Editing a nanobody against D,D-heptose 1,7-bisphosphate phosphatase

Target, the D,D-heptose 1,7-bisphosphate phosphatase from Clostridia: MQKAVFLDRDGVINDNKMPVNKPEDFIFFPWTFEAIKMLNNAGYPVFVVTNQGGIEMGHLTHEDLKNIHDQMLADFHRQNIFICDIAYCPHFQSKCECRKPAPGMLFKLAKKHHIDLKASYMVGDREVDMDAGRRAGCKTIKIGKPCKNADYTAKNLLDAAKIIISAS

Starting nanobody, numbered sequentially: QVKLQESGGGLVQPGGSLRLSCASSVPVSSIARMGWYRQAPGKQRELVAGILNDGDTSYADSVKGRFTISRDDAKNTVFLQMNSLTTEDTAVYYCNAYYGRGYLQIAYWGQGTQVTVSS

The two are predicted to dock like this:
Amino acid sequence: MQKAVFLDRDGVINDNKMPVNKPEDFIFFPWTFEAIKMLNNAGYPVFVVTNQGGIEMGHLTHEDLKNIHDQMLADFHRQNIFICDIAYCPHFQSKCECRKPAPGMLFKLAKKHHIDLKASYMVGDREVDMDAGRRAGCKTIKIGKPCKNADYTAKNLLDAAKIIISAS
Amino acid sequence: QVKLQESGGGLVQPGGSLRLSCASSVPVSSIARMGWYRQAPGKQRELVAGILNDGDTSYADSVKGRFTISRDDAKNTVFLQMNSLTTEDTAVYYCNAYYGRGYLQIAYWGQGTQVTVSS
């Protein structure tokens, strides 16, 4: 089974100052491409796990989200940066197994891709990301302020990538 | 889905050469990137050489000028020619491929082949 890195989308890959409901709303952080390329080169498959409760709330559709992710992936492709898969949760208040802090998206990707979660990392900027990662058995990296369920704290995704490569 | 089979490893004296092969179960022309990684005992796996779909190559500093990655689309095979080998090149060498339909690219790995450089 493979080690992997699971990334939250908003606040990790892209700026989250404004809602992302269409492709032109999606703005990469300046360090995103370098960070993910470092993980690819270190032999870590990279996955995205994202809460998209705006779908249940009616702010965007599943097709809108597909268009956002298609553009994000096209931009990565032009830079020779590789994402293995994306899991998202469309729920906000409906009961589900996928919305972080539940670990359902991590379990789904790990089963599909034969990932060793105990040897893998979850990177996020919110406590729900750390809780989801911890419940899945991942090592956890919090971007920004430390929190209870974070094994490491990083300033941004590039700093998180350096931590992963050093600790491995 | 994608199967990668390495061959060509073995024991070689310092200064010698080896050629590693990685056969792919899918056309190599459809693979976004193929690469060779190596892992020495007690060390992390490191990228040694990569080749992109468009033919662009890259190398670790430690192997530049000594190693050459190439591909043969007709044979569905990627090669690593390793010249001027030193004991520091002793490792298990792994073939890697990023492959998928559309923009999602899944990482596939071979089983590895041992290269031992010893006098």
């Amino acid at each position: 089974m493979q080690k992997a890195v699971f990334l939250d989308r908003d606040g990790v890959i892209n700026d989250n100052k404004m809602p992302v409901n269409k492709p032109e709303d999606f703005i990469f952080f300046p360090w995103t491409f370098e960070a993910i390329k470092m993980l690819n080169n270190a032999g870590y498959p990279v996955f995205v796990v994202t809460n998209q409760g705006g779908i249940e709330m009616g702010h965007l559709t599943h097709e809108d989200l597909k268009n956002i992710h298609d553009q994000m992936l096209a931009d990565f492709h032009r830079q020779n940066i590789f994402i293995c898969d994306i899991a998202y949760c469309p729920h906000f208040q409906s009961k589900c197994e996928c919305r972080k802090p539940a670990p359902g998206m991590l379990f789904k990707l790990a089963k599909k891709h034969h990932i060793d979660l105990k040897a893998s990392y979850m990177v996020g900027d919110r406590e729900v990301d750390m809780d989801a990662g911890r419940r899945a058995g991942c090592k956890t990296i919090k971007i920004g302020k430390p929190c209870k369920n974070a094994d490491y704290t990083a300033k941004n995704l590039l700093d998180a990538a350096k931590i992963i490569i050093s600790a491995s | 889905q994608v199967k990668l089979q390495e061959s060509g490893g073995g024991l070689v004296q310092p200064g010698g050469s080896l050629r590693l092969s990685c056969a792919s179960s899918v056309p190599v022309s459809s693979i976004a990137r193929m690469g060779w990684y190596r892992q020495a005992p007690g060390k992390q796996r490191e990228l040694v050489a990569g080749i992109l779909n468009d033919g662009d190559t890259s190398y670790a500093d430690s192997v530049k000028g000594r190693f050459t990655i190439s591909r043969d689309d007709a044979k569905n095979t990627v090669f690593l020619q390793m010249n001027s080998l030193t004991t520091e090149d002793t490792a298990v060498y792994y073939c890697n491929a990023y492959y998928g339909r559309g923009y999602l690219q899944i990482a596939y790995w071979g089983q590895g082949t041992q290269v031992t450089v010893s006098s």

Every structure and every change in binding described here is predicted rather than measured.

1. The first mutant combines Gln105→Tyr and Ile106→Pro in CDR3. Gln105 rests on target Phe82 and hydrogen-bonds backbone to backbone with target Ile83, while Ile106 touches target His113. Computed for this pair: much tighter binding, making it the reference. Tyr105 keeps both contacts and adds a hydrogen bond to target His77, and Pro106 sits on target Cys84. Tyrosine's reach and proline's stiffness may both help, but their effects are not separated here.

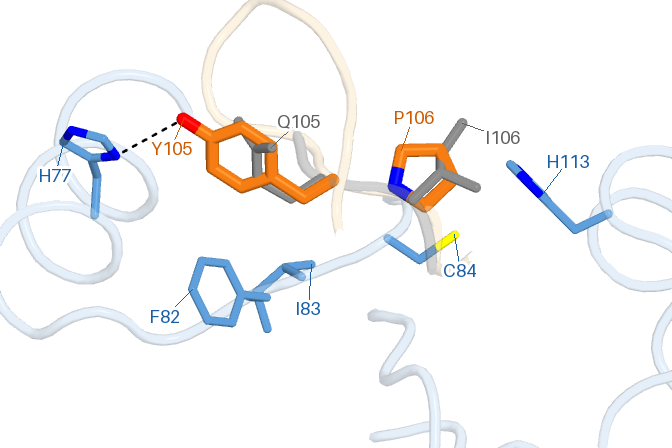
Gln105→Tyr and Ile106→Pro near target His77, Phe82 and Cys84, with old side chains gray, new ones orange and target residues blue. Only one of the repeated predictions is pictured each time, with dashes for its possible hydrogen bonds; the description keeps to bonds found in a majority of the models.

2. Tyr98→Leu comes with Leu104→Phe. Tyr98 touches target Phe82 and hydrogen-bonds to the backbone of target Asn40; Leu104 nestles among target Leu73, Cys84, Asp85 and Ile86. According to the structural model, binding decreases sharply. No reliable pose emerges, so a lost hydrogen bond and crowding by phenylalanine are only guesses.

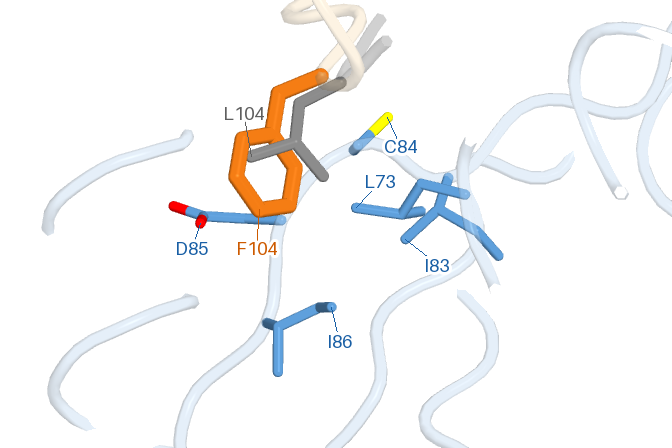
Leu104→Phe beside target Leu73, Cys84 and Ile86.

3. Leu52→Asp, Tyr103→Phe and Leu104→Arg come together. On the target, Leu52 of CDR2 touches Asn80, Tyr103 lies along helix residues Leu73, Ala74 and His77, and Leu104 covers the patch from Leu73 to Ile86. Flagging this trio: predicted to be far looser than the reference. Phe103 keeps the helix contacts, but Asp52 only grazes the target. Arg104 forms a salt bridge with target Asp85 while leaving Cys84 and Ile86, suggesting that charge pairing does not repay the lost packing.

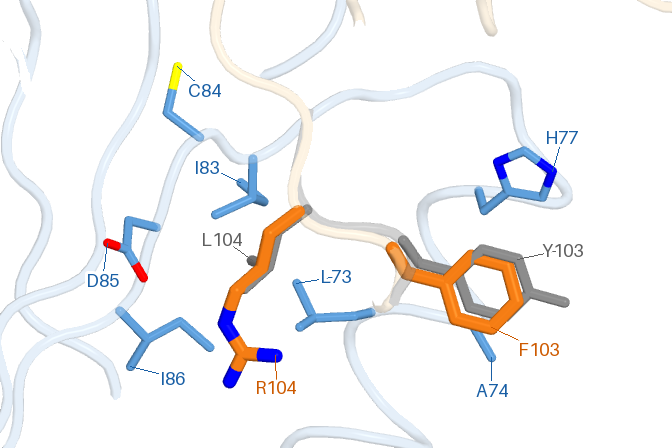
Leu104→Arg and Tyr103→Phe near target Leu73, His77 and Asp85.

4. Arg33→Leu, in CDR1, accompanies Tyr105→Val. Both old residues touch target Phe82, and they hydrogen-bond to target Asn41 and His77 respectively. Computed for these edits: much weaker binding. The nanobody cannot be placed with confidence, though neither new side chain could supply those hydrogen bonds, which may matter.

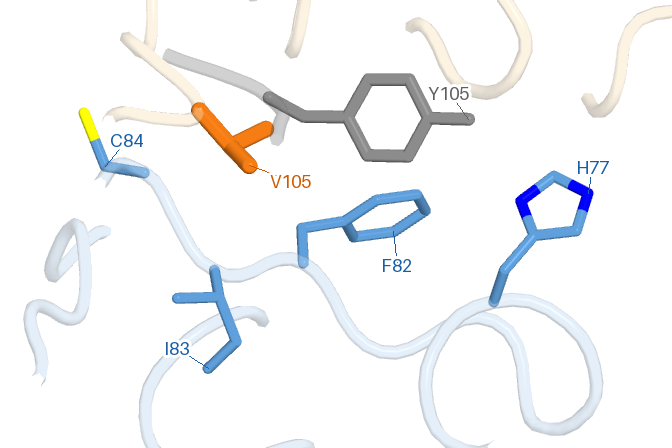
Tyr105→Val, laid onto the earlier design's pose, near target His77 and Phe82.

5. Tyr103→His and Pro106→Arg replace the ring on the target helix and the proline on target Cys84. According to the model, binding is essentially unaffected, and the reference stays. His103 keeps the helix contacts, while Arg106 just brushes target Lys112 and His113. The pose shifts and binder Arg33 finds the backbone of target Asn40 and Asn41, so gains and losses may cancel.

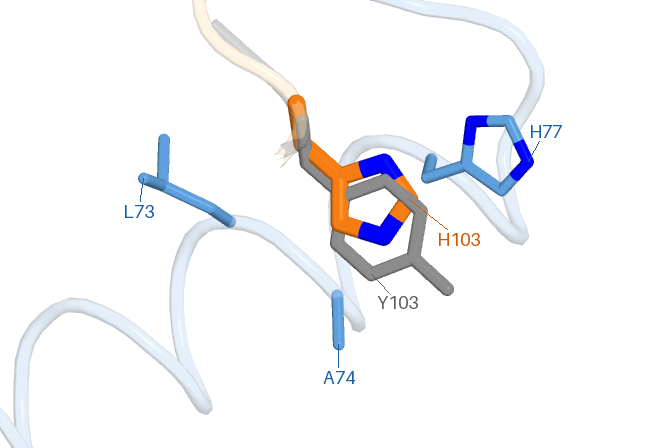
Tyr103→His against target Leu73, Ala74 and His77.

6. Leu52→Trp, Tyr103→Leu and Tyr105→Ala alter residues touching the target's Asn80, its helix, and its His77 and Phe82, respectively. Flagging this set: expected to bind far more loosely than the reference. Trp52 and Leu103 retain their predecessors' partners. Ala105 keeps the backbone pairing but loses the hydrogen bond to target His77, a plausible part of the cost.

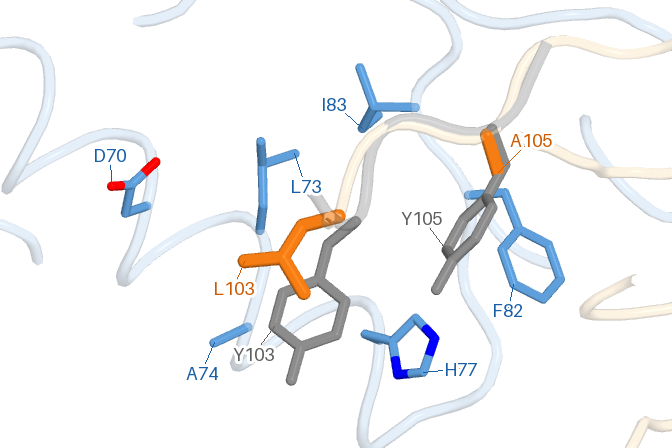
Tyr103→Leu and Tyr105→Ala near target Leu73, His77 and Phe82.

7. The same three positions, with the same target partners, now take Leu52→Pro, Tyr103→Phe and Tyr105→Arg. Computed for this combination: much weaker binding. Pro52 scarcely reaches target Asn80, Phe103 trades target His77 for Asp70, and Arg105 touches His77 without a hydrogen bond. Binder Tyr98 and Ala107 also lose hydrogen bonds, so the disturbance seems to spread.

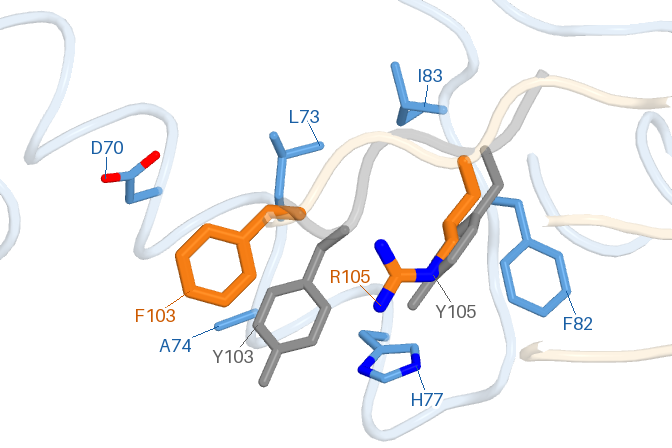
Tyr103→Phe and Tyr105→Arg near target Asp70, His77 and Phe82.

8. Tyr103→Ala and Tyr105→Trp replace the two tyrosines that meet target His77. The model has binding decreasing steeply. Ala103 gains a backbone hydrogen bond to His77 but packs only against target Leu73, and Trp105 leans on His77 without bonding to it. Reduced helix coverage and the missing Tyr105 hydroxyl could both contribute.

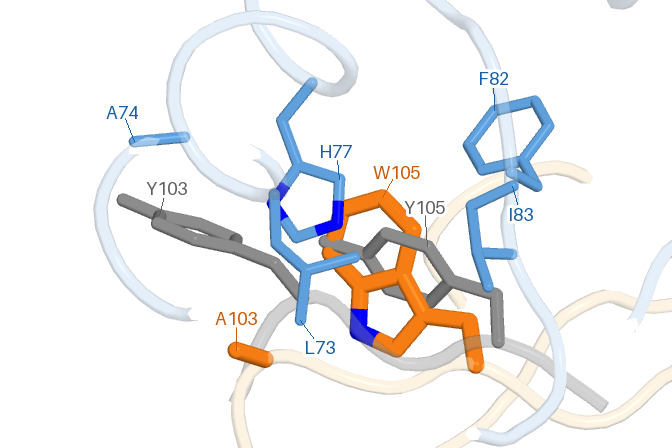
Tyr105→Trp and Tyr103→Ala near target Leu73, His77 and Phe82.

9. Tyr98→Phe, Tyr103→Ile and Tyr105→Trp change those two tyrosines plus the one bonded to target Asn40. Flagging these three: predicted to be far looser than the reference. There is no trustworthy pose to explain it, though removing two hydrogen-bonding hydroxyls is a reasonable suspect.

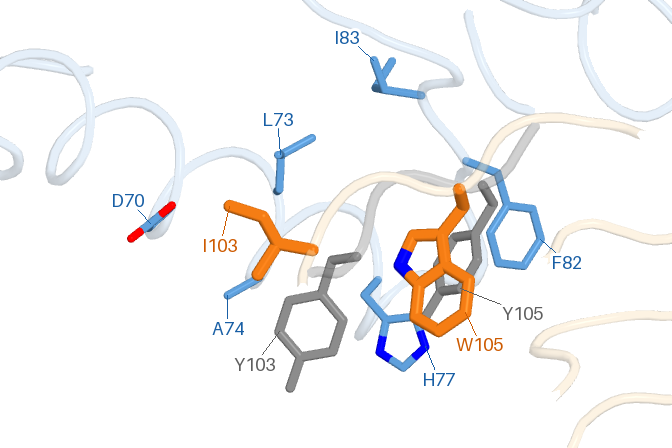
Tyr105→Trp and Tyr103→Ile near target Leu73, His77 and Phe82.

10. This mutant carries Arg33→Lys, Gly102→Leu and Leu104→Tyr. Arg33 meets target Asn41 and Phe82, Gly102 skims target Leu73, and Leu104 fills the patch beside it. Computed for the trio: much weaker binding. The pose is too uncertain to read contacts from, but the extra bulk in CDR3 may fit poorly.

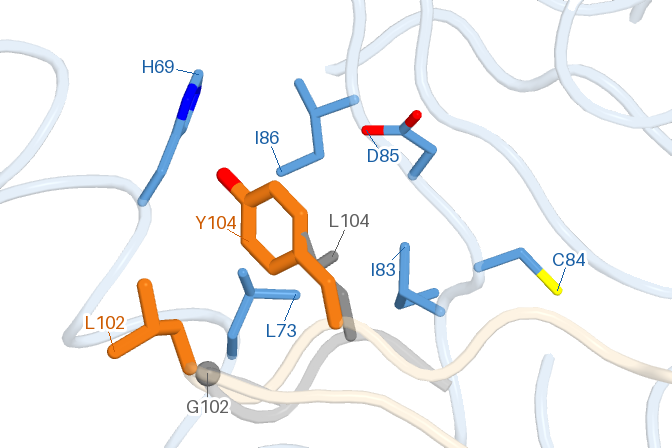
Leu104→Tyr and Gly102→Leu near target His69, Leu73 and Ile86.

11. Next are Asn53→Ser, Arg101→Lys and Ala107→Leu. The first two positions make no lasting target contact, while the Ala107 backbone hydrogen-bonds to target Gln2. According to the structural model, binding increases, and all three edits enter the reference. Leu107 keeps that bond and adds packing against target Gly43 and Pro45. Ser53 and Lys101 remain uninvolved, so the added nonpolar contact is the likeliest reason, although no mutant isolates it.

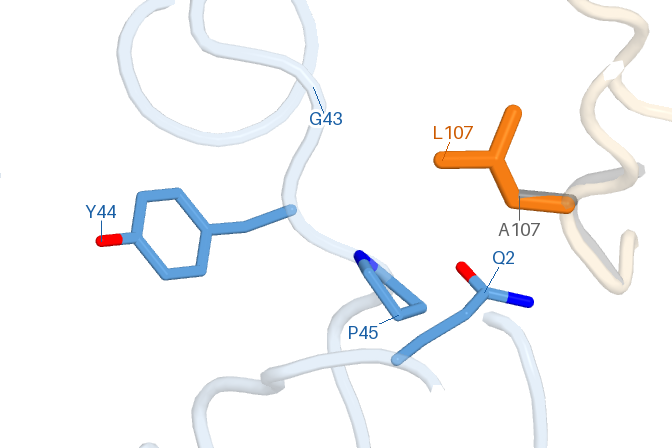
Ala107→Leu beside target Gln2, Gly43 and Pro45.

12. Tyr103→His and Leu107→Tyr replace the ring on the target helix and the leucine on target Gly43 and Pro45. Flagging the pair: modelled as far looser than the reference. The nanobody docks differently, with Tyr107 on the patch that binder Leu104 occupies in the reference and the His103 backbone bonded to target Tyr88. Since His103 appears without net cost in mutant 5, the bulky Tyr107 is the stronger suspect.

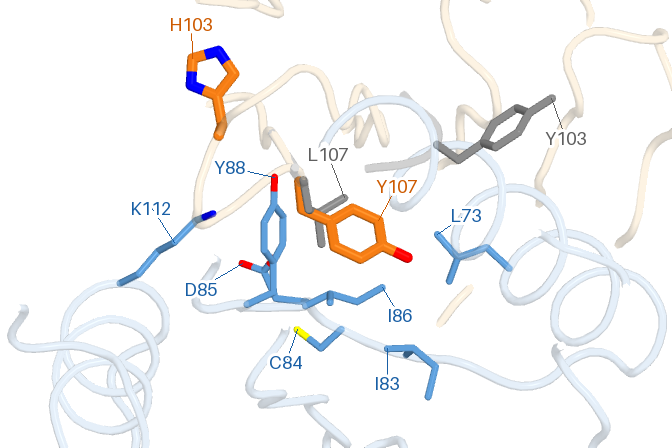
Leu107→Tyr and Tyr103→His near target Leu73, Ile86 and Tyr88, with the old binder laid onto the new pose.

13. Leu52→Arg and Tyr98→Asn alter the contact with target Asn80 and the ring spanning target Asn40 and Phe82. Computed for both together: much weaker binding. Arg52 gains a hydrogen bond to Asn80, but Asn98 loses Asn40, and binder Arg33 loses its bond to target Asn41. Asparagine is probably too short to bridge the site as tyrosine does.

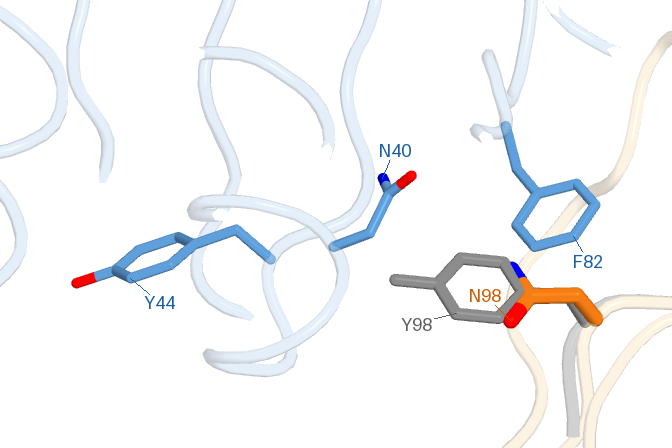
Tyr98→Asn near target Asn40, Tyr44 and Phe82.

14. Leu52→Val, Tyr103→Phe and Tyr105→Pro revisit the contacts with the target's Asn80, helix, Phe82 and Ile83. According to the model, binding decreases. Val52 and Phe103 keep their partners, and Pro105 still touches Phe82. Having neither a hydroxyl nor a backbone NH, it loses the bonds to target His77 and Ile83, a likely cost. The contacts do not clearly explain why the drop is milder than in other mutants lacking Tyr105.

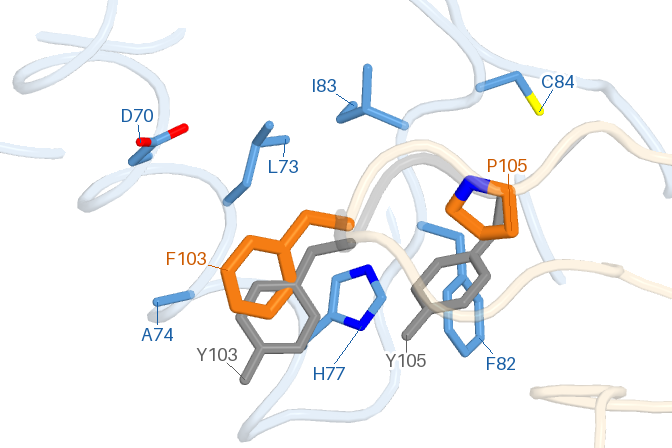
Tyr103→Phe and Tyr105→Pro near target His77, Phe82 and Ile83.

15. Tyr103→His, Pro106→Val and Leu107→Val change residues lying on the target's helix, its Cys84, and its Gly43 and Pro45, respectively. Flagging this set: predicted to be far looser than the reference. His103 adds a hydrogen bond to target His77 and Val106 retains Cys84, but Val107 misses Gly43. These small changes hardly explain so large a drop; losing proline's rigidity may contribute.

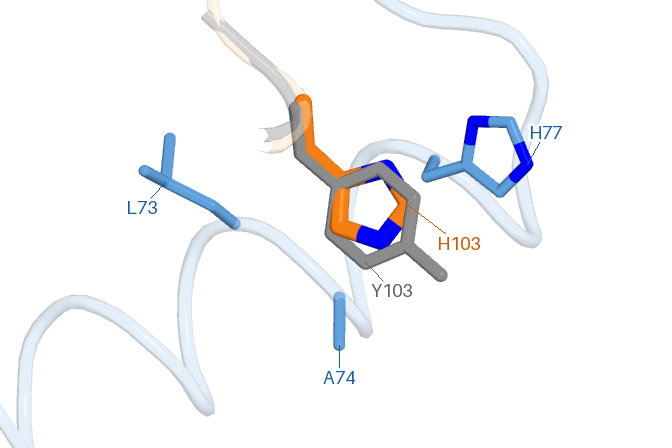
Tyr103→His beside target Leu73, Ala74 and His77.

The best design overall is mutant 11, which carries Asn53→Ser, Arg101→Lys, Gln105→Tyr, Ile106→Pro and Ala107→Leu. Its interface is modelled with confidence, and it is predicted to bind far more tightly than the starting nanobody.

Final sequence: QVKLQESGGGLVQPGGSLRLSCASSVPVSSIARMGWYRQAPGKQRELVAGILSDGDTSYADSVKGRFTISRDDAKNTVFLQMNSLTTEDTAVYYCNAYYGKGYLYPLYWGQGTQVTVSS

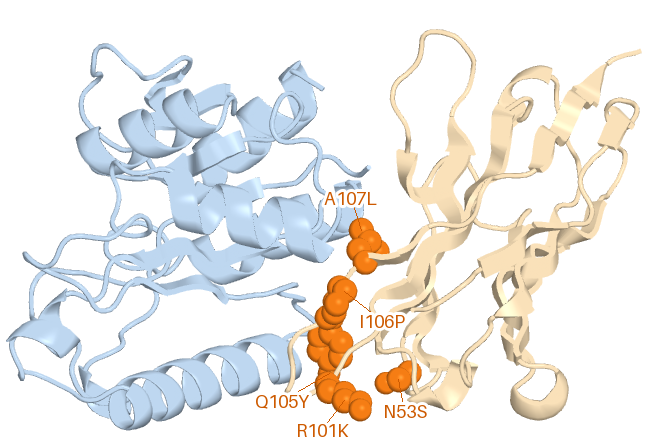
The whole final complex, with the target pale blue, the binder pale orange and side chains that differ from the start as orange spheres.

For this target, the predictions favor a CDR3 that pairs its backbone with target Ile83 and packs closely on either side. That means a ring at binder position 103 on the helix, leucine at 104 beside target Leu73 and Ile86, and tyrosine at 105 bonding to target His77. Proline at 106 and leucine at 107 continue the contact over target Cys84, Gly43 and Pro45.

They also favor keeping binder Arg33 and Tyr98, whose long side chains both touch target Phe82 and make hydrogen bonds, along with Leu52 on target Asn80. Framework residues Tyr37, Gln44, Leu47 and Trp109 contact the target too, but are never varied. Mutants with a charge or ring at 104, a shorter side chain at 98, a replacement for Tyr105, or tyrosine at 107 all fare worse, so these look best avoided, bearing in mind that each is tested only alongside other edits.